Mutating a minibinder against a Micromonospora methyltransferase

The target is a methyltransferase FkbM domain-containing protein from Micromonospora.

Target sequence: MVTELRPFTLDDRLTVWAPYEAEARWQYDEIFSHRCYDGVQIEPDGIVIDVGANIGLFTLFLKRKFPDARVRAFEPMPQLAQALRRNIEEQQLDAVSVNQRALGTRQERAVFEYYPLAPGNSTRYPADKELQIAVLSHEAPEEFIRSHYRAEPVAVQVDRLSDHLAPDEHVGLVKIDVEGAELDVLHGIDHHHWGLIDQFLLEVQDLDGRLAAVTALLEAHDFTVAVEPSPLIPPEIRTFLVAAVRQAP

Starting binder sequence: GLERLIADLMNWIFFYVILKLLLKRIDEGGDNSERIKKIRKLAKKMKKSYKESIEEEIEKIIKELQ

Predicted complex (target, then binder):
């Protein structure tokens, strides 16, 4: 069941359209209050790829800091993409495009799971949610927690990131927050594009060695990698913020 | 309506469970005092916003029953 978008005032000067106020306040606090992204540096009109853009709060954060940045946002879930488009328009953000698709290893049609009671948790890999269900079930009945992971299947177009880049296009930042598909996104980058990307920011849940795999891949492409726990996620859920900056020659 | 009110409540409680667990896991030996303040501030904001939203939705339902 798709929840109607409503406007919510998150601070004195910011009203956003979202499915739920609590989730929107969570995302706002994560991005704006915990200083996770304050150190980002790009050229004033640099290209930024926002993978898993959700309702657009990271894009808004970035455009406030770099008004001339050229953002390409990717969000495959129809309801979230609708919110994203509306928020871009109402906040009058220029040079932002919305691409209603996922990024991954190959061009394909795939089924993603949309969670109507927890839209931001929506994922290609629903089995990944078993850890947080187990952890949160210590604080609330398991049936209650599981009800938030009852999914509606959504057919999604998946593209490779390199399909959306010109052959010689320089990219200032790729931000990846895709609920388990981070390696898929990275594997969609052609070798020659790797040398043209300056920075990555990722949120990675460390299941089955994924943090090590992401770190190793980035280091193999000459990035220096820093890892910190996500500020609003219990440590038992093993979710990390990964920042990667290209090494100077 | 009622279905929306229930969904809003479920979404709010879900995130409040996460905050509750976070507060239980605060590292007593580190520089977590600022983090604790931010988490408690978020919880207060969510509580206030939820109360206002519930009151508005209840008033709409009462008005429709007129």
């Amino acid at each position: 069941m798709v929840t109607e978008l409503r406007p919510f005032t998150l601070d004195d000067r910011l009203t956003v359209w979202a499915p739920y106020e609590a989730e929107a306040r969570w995302q706002y606090d994560e991005i704006f209050s915990h200083r996770c992204y304050d150190g980002v540096q790009i050229e004033p009109d640099g290209i930024v790829i926002d993978v898993g853009a959700n309702i657009g709060l990271f894009t808004l954060f970035l455009k406030r800091k770099f008004p001339d940045a050229r953002v390409r946002a990717f969000e495959p879930m129809p309801q979230l993409a609708q919110a994203l488009r509306r928020n871009i328009e109402e906040q009058q953000l220029d040079a932002v495009s919305v691409n209603q698709r996922a990024l991954g290893t190959r061009q394909e049609r795939a089924v993603f799971e949309y969670y109507p009671l927890a839209p931001g948790n929506s994922t290609r890999y629903p089995a990944d949610k078993e850890l947080q269900i187990a952890v949160l079930s210590h604080e609330a009945p398991e049936e209650f927690i599981r009800s938030h992971y009852r999914a509606e299947p959504v057919a999604v177009q998946v593209d490779r990131l390199s399909d959306h880049l010109a052959p010689d296009e320089h990219v200032g930042l790729v931000k990846i927050d895709v609920e388990g598909a981070e390696l898929d996104v990275l594997h969609g980058i052609d070798h020659h594009h790797w040398g043209l990307i300056d920075q990555f920011l990722l949120e990675v849940q460390d299941l089955d060695g994924r943090l090590a795999a992401v770190t190793a891949l980035l280091e193999a492409h000459d990035f220096t990698v820093a890892v910190e726990p996500s500020p609003l996620i219990p440590p038992e859920i093993r979710t990390f913020l990964v920042a990667a900056v290209r090494q100077a020659p | 309506g009622l279905e929306r009110l229930i969904a809003d409540l479920m979404n709010w409680i879900f995130f409040y469970v996460i905050l509750k667990l976070l507060l239980k896991r605060i590292d007593e030996g580190g520089d977590n005092s600022e983090r604790i303040k931010k988490i408690r501030k978020l919880a207060k904001k969510m509580k206030k916003s939820y109360k206002e939203s519930i009151e508005e939705e209840i008033e709409k339902i009462i008005k429709e029953l007129q």

All structures and binding changes here are computed predictions, not laboratory measurements.

What happens with methionine in place of the binder's Lys20 and isoleucine in place of Arg25, which form salt bridges to the target's Glu139 and Glu236, respectively? Binding is predicted to weaken greatly, so the starting design remains the running best. The variant cannot be placed reliably, perhaps because two acidic target residues lose their positive partners together.

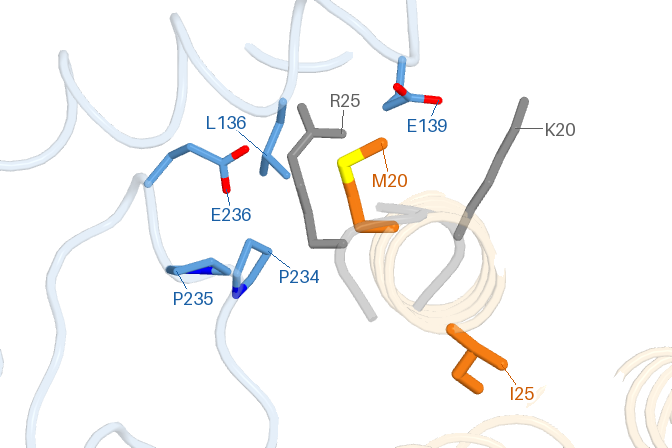
Binder mutations to Met20 and Ile25, overlaid on the earlier pose near target Glu139 and Glu236, with old side chains gray, new ones orange and target residues blue. These views use one predicted model apiece and draw its polar contacts as dashes; only those that persist from model to model count as bonds in the text.

What about tryptophan in place of Asp8, which grazes target Arg6 and Tyr20, and glutamine in place of Glu57, which pairs with that arginine? This variant is less likely to bind, by the model. Trp8 only brushes target Tyr20 and Glu21, Gln57 has no lasting partner, and three hydrogen bonds to the target's backbone disappear. Removing two acids near an arginine may be the cost.

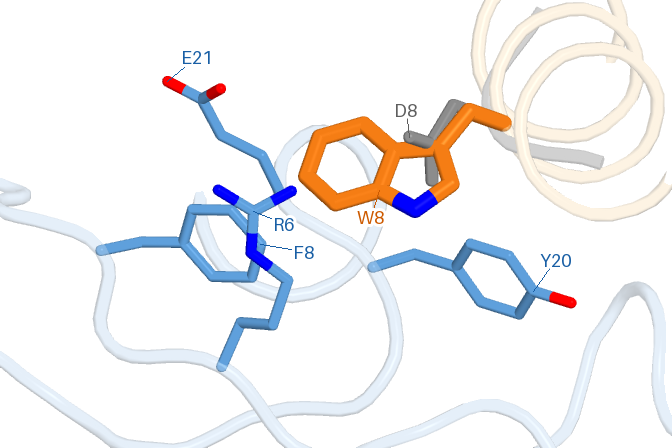
Tryptophan in place of Asp8, near target Arg6, Tyr20 and Glu21.

Suppose we put tyrosine in place of Glu3, glutamine in place of Arg4, isoleucine in place of Phe15 and glycine in place of Arg25. Glu3 has no steady contact, Arg4 bonds to the target's backbone, Phe15 rests against target Ala22, Glu23 and Trp26, and Arg25 meets target Pro235 and Glu236. What follows? The mutations are predicted to weaken binding. Tyr3 reaches target Met1 and Gln4 touches target Thr3 and Arg6, but Ile15 loses Glu23 and Gly25 loses both partners, which plausibly outweighs the gains.

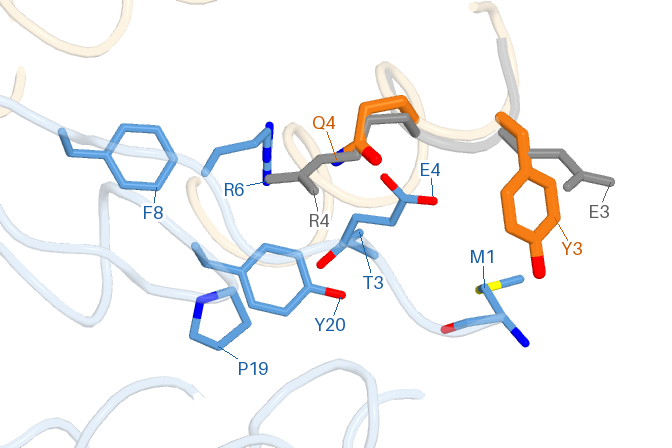
Binder mutations to Tyr3 and Gln4, near target Met1, Thr3 and Arg6.

The binder's Ala7 touches target Tyr20, and Ile18 sits among target Trp26, Leu136 and Pro234. What comes of proline in place of both Ala7 and Lys20, tryptophan in place of Phe15 and threonine in place of Ile18? By the model, binding becomes far less likely. No dependable complex emerges. Proline lacks the backbone hydrogen a helix needs, so two of them may disrupt the first helix.

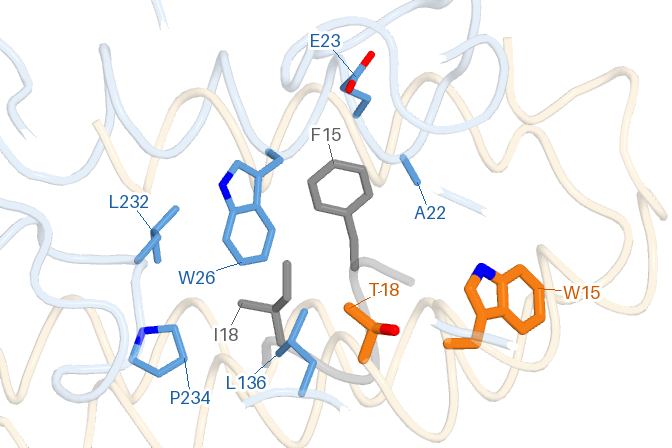
Binder mutations to Trp15 and Thr18, overlaid on the earlier pose near target Trp26, Leu136 and Pro234.

Phe14 lies against target Leu136, His148 and Tyr149, and Val17 against target Leu136 and Ala140. How does the binder fare with leucine in place of Phe14 and proline in place of Val17? Predicted binding weakens sharply. Leu14 keeps only His148, while Pro17 touches target Ala140 and Ile145. Both the missing aromatic ring and a strained helix could contribute.

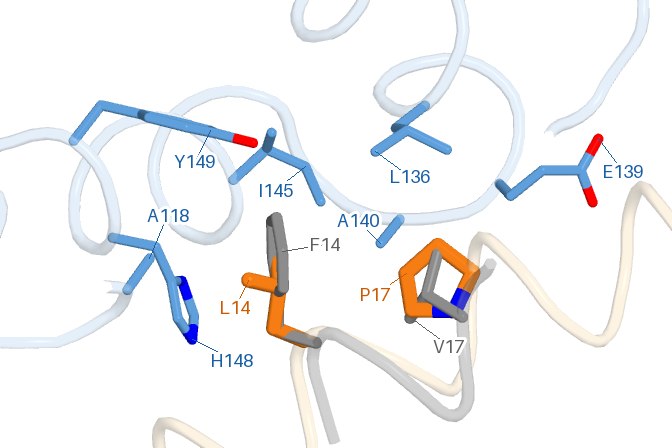
Binder mutations to Leu14 and Pro17, near target Leu136, Ala140 and His148.

And valine in place of Phe15, the ring beside target Trp26, with glutamate in place of Lys45, which skims the target's Arg25? The model rates this variant less likely to bind. Val15 holds target Ala22 and Trp26 but misses Glu23, and Glu45 makes no steady contact. Valine, like isoleucine, branches next to the backbone, a shape that may fit poorly here.

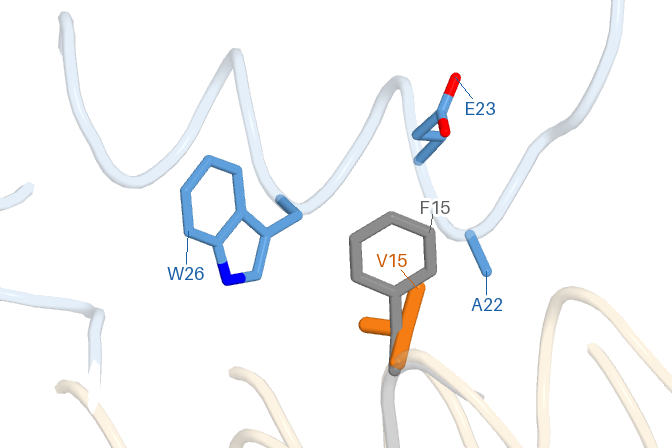
Valine in place of Phe15, near target Ala22, Glu23 and Trp26.

Asn11 hydrogen-bonds to the backbone of target Glu23 and Leu117 and, like Ala7, touches target Tyr20, while Phe14 and Val17 share target Leu136. What would you expect from leucine in place of Ala7, isoleucine in place of Asn11, methionine in place of Phe14 and arginine in place of Val17? Binding is predicted to be much weaker. There is no trustworthy arrangement to inspect, though losing the amide and the ring are reasonable suspects.

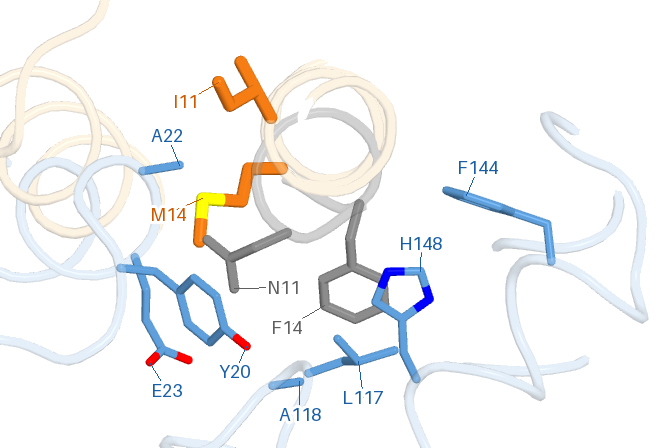
Binder mutations to Ile11 and Met14, overlaid on the earlier pose near target Glu23, Leu117 and His148.

Leu21 contacts target Val135, Glu139 and Pro234, and Lys38 meets target Ser33 and His34. What does isoleucine in place of Leu21 do, together with aspartate in place of Lys38? Predicted binding is about unchanged, and neither mutation is kept. Ile21 retains its neighbors and adds target Leu136. Asp38 trades a hydrogen bond to Ser33 for a salt bridge to the target's Arg35, possibly an even exchange.

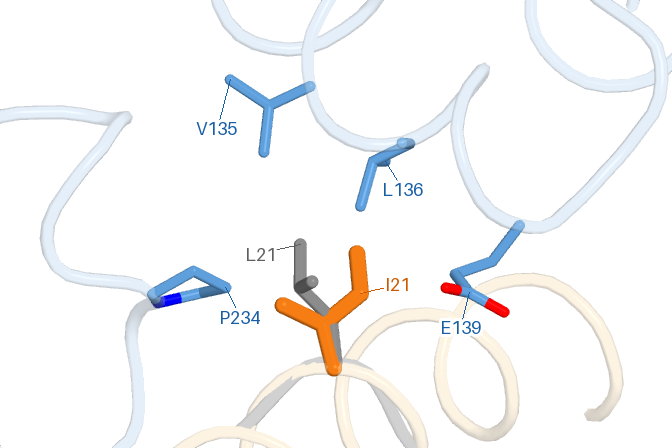
Isoleucine in place of Leu21, near target Val135, Leu136, Glu139 and Pro234.

How about leucine in place of Phe15, against target Ala22, Glu23 and Trp26, and arginine in place of Lys20, the partner of target Glu139? The variant is about as likely to bind, by the model, and the running best stands. Leu15 preserves all three contacts, suggesting that a ring is unnecessary there. Arg20 loses the salt bridge, which therefore seems dispensable.

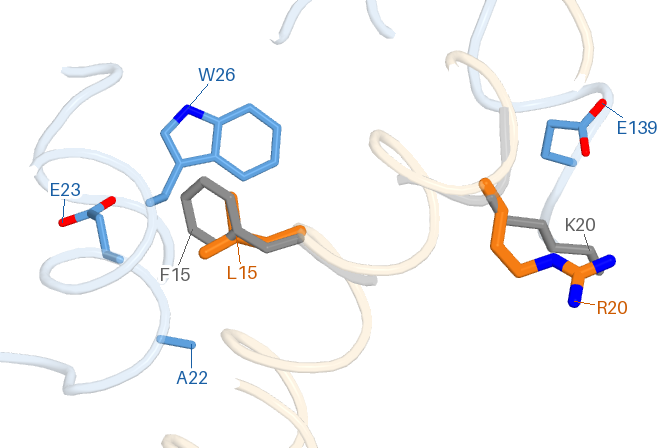
Binder mutations to Leu15 and Arg20, with target Ala22, Glu23, Trp26 and Glu139.

Arg4 bonds to the backbone of target Glu4 and Pro19, Lys24 pairs with target Glu139, Met46 touches target Ala22 and Arg25, and Glu57 pairs with target Arg6. What if we put tyrosine in place of Arg4, aspartate in place of Lys24, tyrosine in place of Met46 and glutamine in place of Glu57? The model finds binding far less likely and settles on no clear placement. Repulsion between Asp24 and target Glu139 is one possible cause among several.

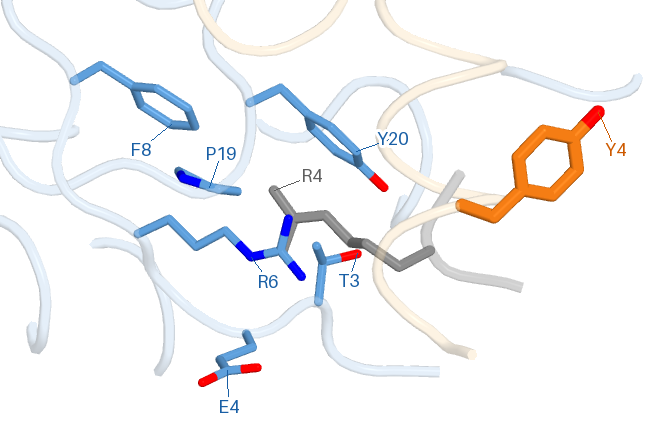
Tyrosine in place of Arg4, overlaid on the earlier pose near target Glu4, Arg6 and Pro19.

Glu3 has no regular partner, Ile13 touches target Phe144, and Ile18 and Leu19 both meet target Trp26. What results from proline in place of Glu3, alanine in place of Ile18 and methionine in place of both Ile13 and Leu19? Together they are predicted to weaken binding. Pro3 grazes target Met1 and the methionines keep the old contacts, but Ala18 loses target Leu136 and Pro234, probably leaving a hydrophobic gap.

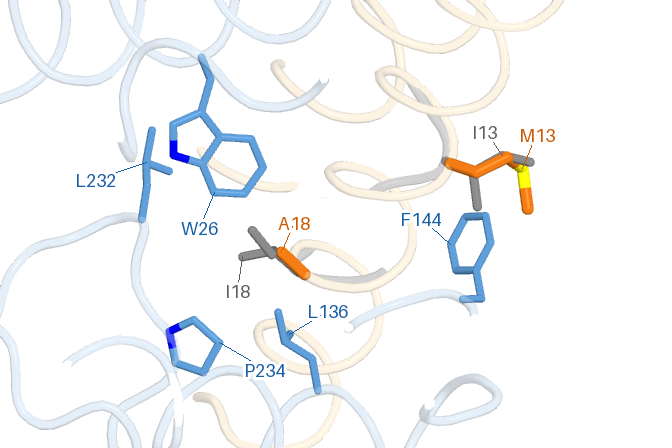
Binder mutations to Met13 and Ala18, near target Trp26, Leu136, Phe144 and Pro234.

Now take isoleucine in place of Ala7, threonine in place of Phe14, tryptophan in place of Phe15 and asparagine in place of Arg25. The old residues' target partners include Tyr20, His148, Trp26 and Glu236, respectively. Which way does this go? The variant is far less likely to bind, by the model. Its position is too uncertain to show contacts, but Thr14 may be too small and Trp15 too bulky.

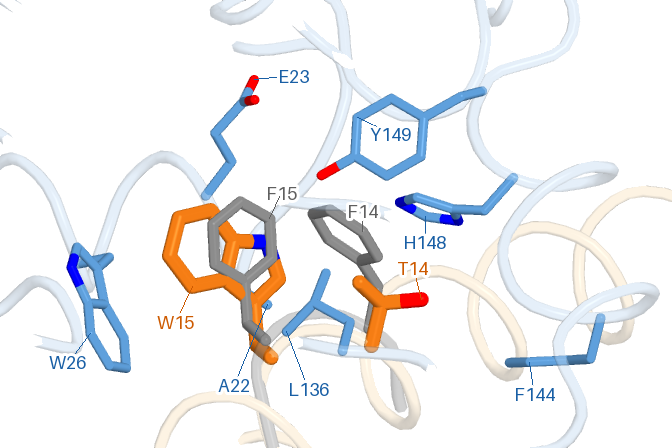
Binder mutations to Thr14 and Trp15, overlaid on the earlier pose near target Trp26, Leu136 and His148.

Arg4 and Asn11 both hydrogen-bond to the target's backbone. What is the effect of histidine in place of Arg4 and phenylalanine in place of Asn11? A large weakening of binding is predicted, without a reliable structure of the complex. Phenylalanine cannot make asparagine's side-chain hydrogen bonds and may crowd the target's backbone.

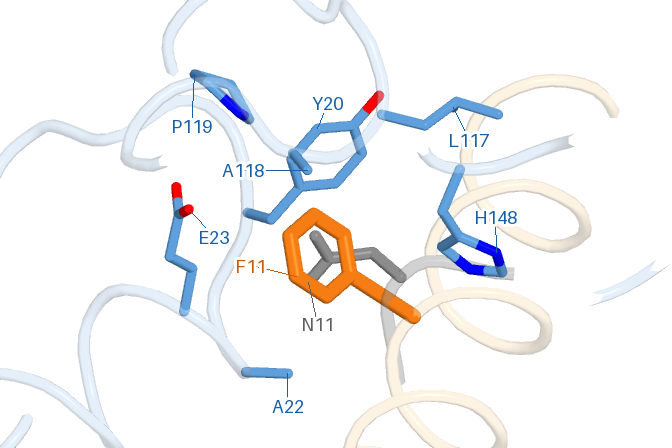
Phenylalanine in place of Asn11, near target Tyr20, Glu23 and Leu117.

Consider glutamine in place of Arg4, leucine in place of Phe15, lysine in place of Arg40 and phenylalanine in place of Tyr50. Arg4 lies close to target Arg6, Phe15 leans on target Trp26, and the other two lack steady target contacts. What is your guess? This variant is more likely to bind, by the model, and becomes the running best with all four mutations. Gln4 still touches Arg6 but gives up the backbone bonds, Leu15 keeps its position's contacts, and Lys40 and Phe50 gain none. Relief of repulsion between the arginines may help, although Gln4 also appeared in a losing variant and no mutation is isolated.

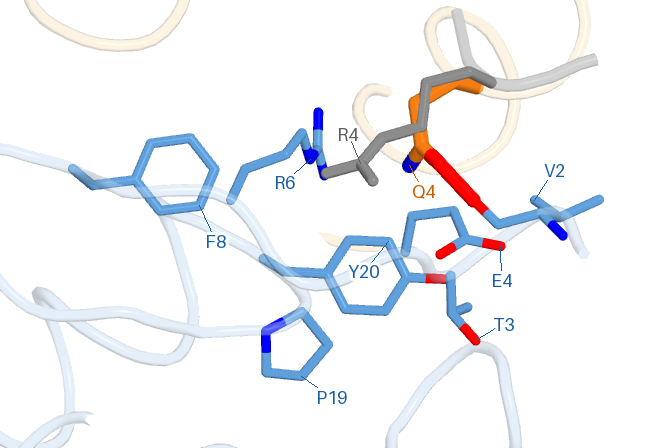
Glutamine in place of Arg4, near target Glu4, Arg6 and Pro19.

In this running best, the binder's Arg25 meets target Pro235 and Glu236, while Met46 only brushes the target's Ala22 and Arg25. What happens with lysine in place of the binder's Arg25 and isoleucine in place of Met46? Binding is predicted to strengthen greatly, and both mutations are carried forward. Lys25 keeps the same contacts, salt bridge included. Ile46 settles against target Asp29 and Leu232, and the binder's Arg35 gains a salt bridge to target Glu228. Better seating of the second helix is a plausible explanation, though the credit belongs to the pair.

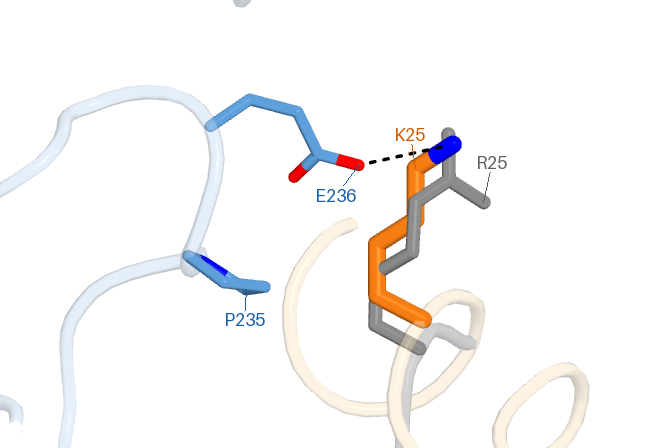
Lysine in place of the binder's Arg25, near target Pro235 and Glu236.

What of threonine in place of Val17, which now touches target Ala140, with methionine in place of Ile46, beside target Asp29 and Leu232? Predicted binding weakens, so the running best is retained. Thr17 contacts target Glu139, Met46 merely skims target Ala22, Arg25 and Trp26, and the bridge to target Glu228 disappears. This supports a role for Ile46, although the polar threonine may also cost something.

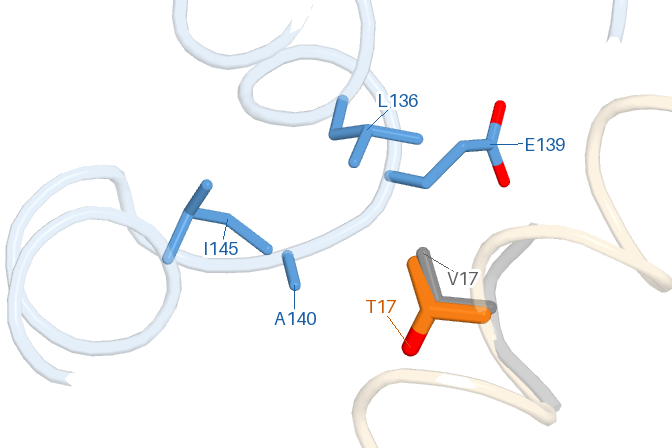
Threonine in place of Val17, near target Glu139 and Ala140.

The best design overall thus differs from the start by Gln4, Leu15, Lys25, Lys40, Ile46 and Phe50. It is far more likely to bind, by the model, and its interface is predicted with confidence.

Final binder sequence: GLEQLIADLMNWIFLYVILKLLLKKIDEGGDNSERIKKIKKLAKKIKKSFKESIEEEIEKIIKELQ

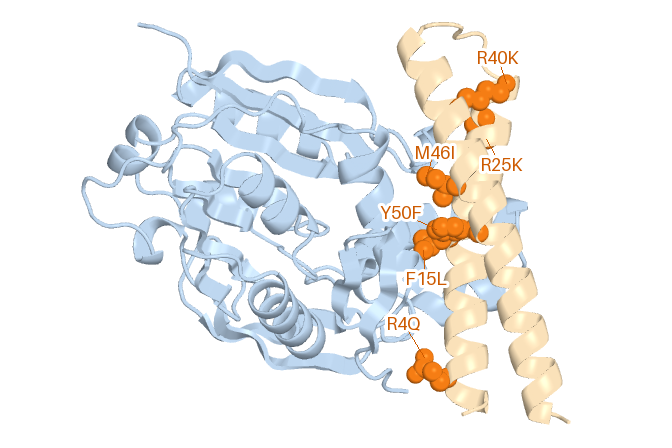
The whole final complex, with the target pale blue, the binder pale orange and side chains that differ from the start as orange spheres.

So what does this target want from a binder? The predictions favor a hydrophobic face on the first helix: aromatic Phe14 against target Leu136, His148 and Tyr149, leucine or phenylalanine at position 15 beside target Trp26, and sizable aliphatic residues at 18 and 21 against target Pro234. They also favor Asn11 bonding to the target's backbone, positive charges at 24 and 25 facing target Glu139 and Glu236, and perhaps neutral glutamine at 4 beside target Arg6. On the second helix, the favored design sets Ile46 against target Leu232, Arg35 against target Glu228 and Phe50 against target Trp26.

The predictions argue against prolines within the first helix, hydrophobic replacements at 11, smaller residues at 14 or 18, valine, isoleucine or tryptophan at 15, and loss of positive charge at 24 or 25. Because every variant combines mutations, each of these preferences remains an inference.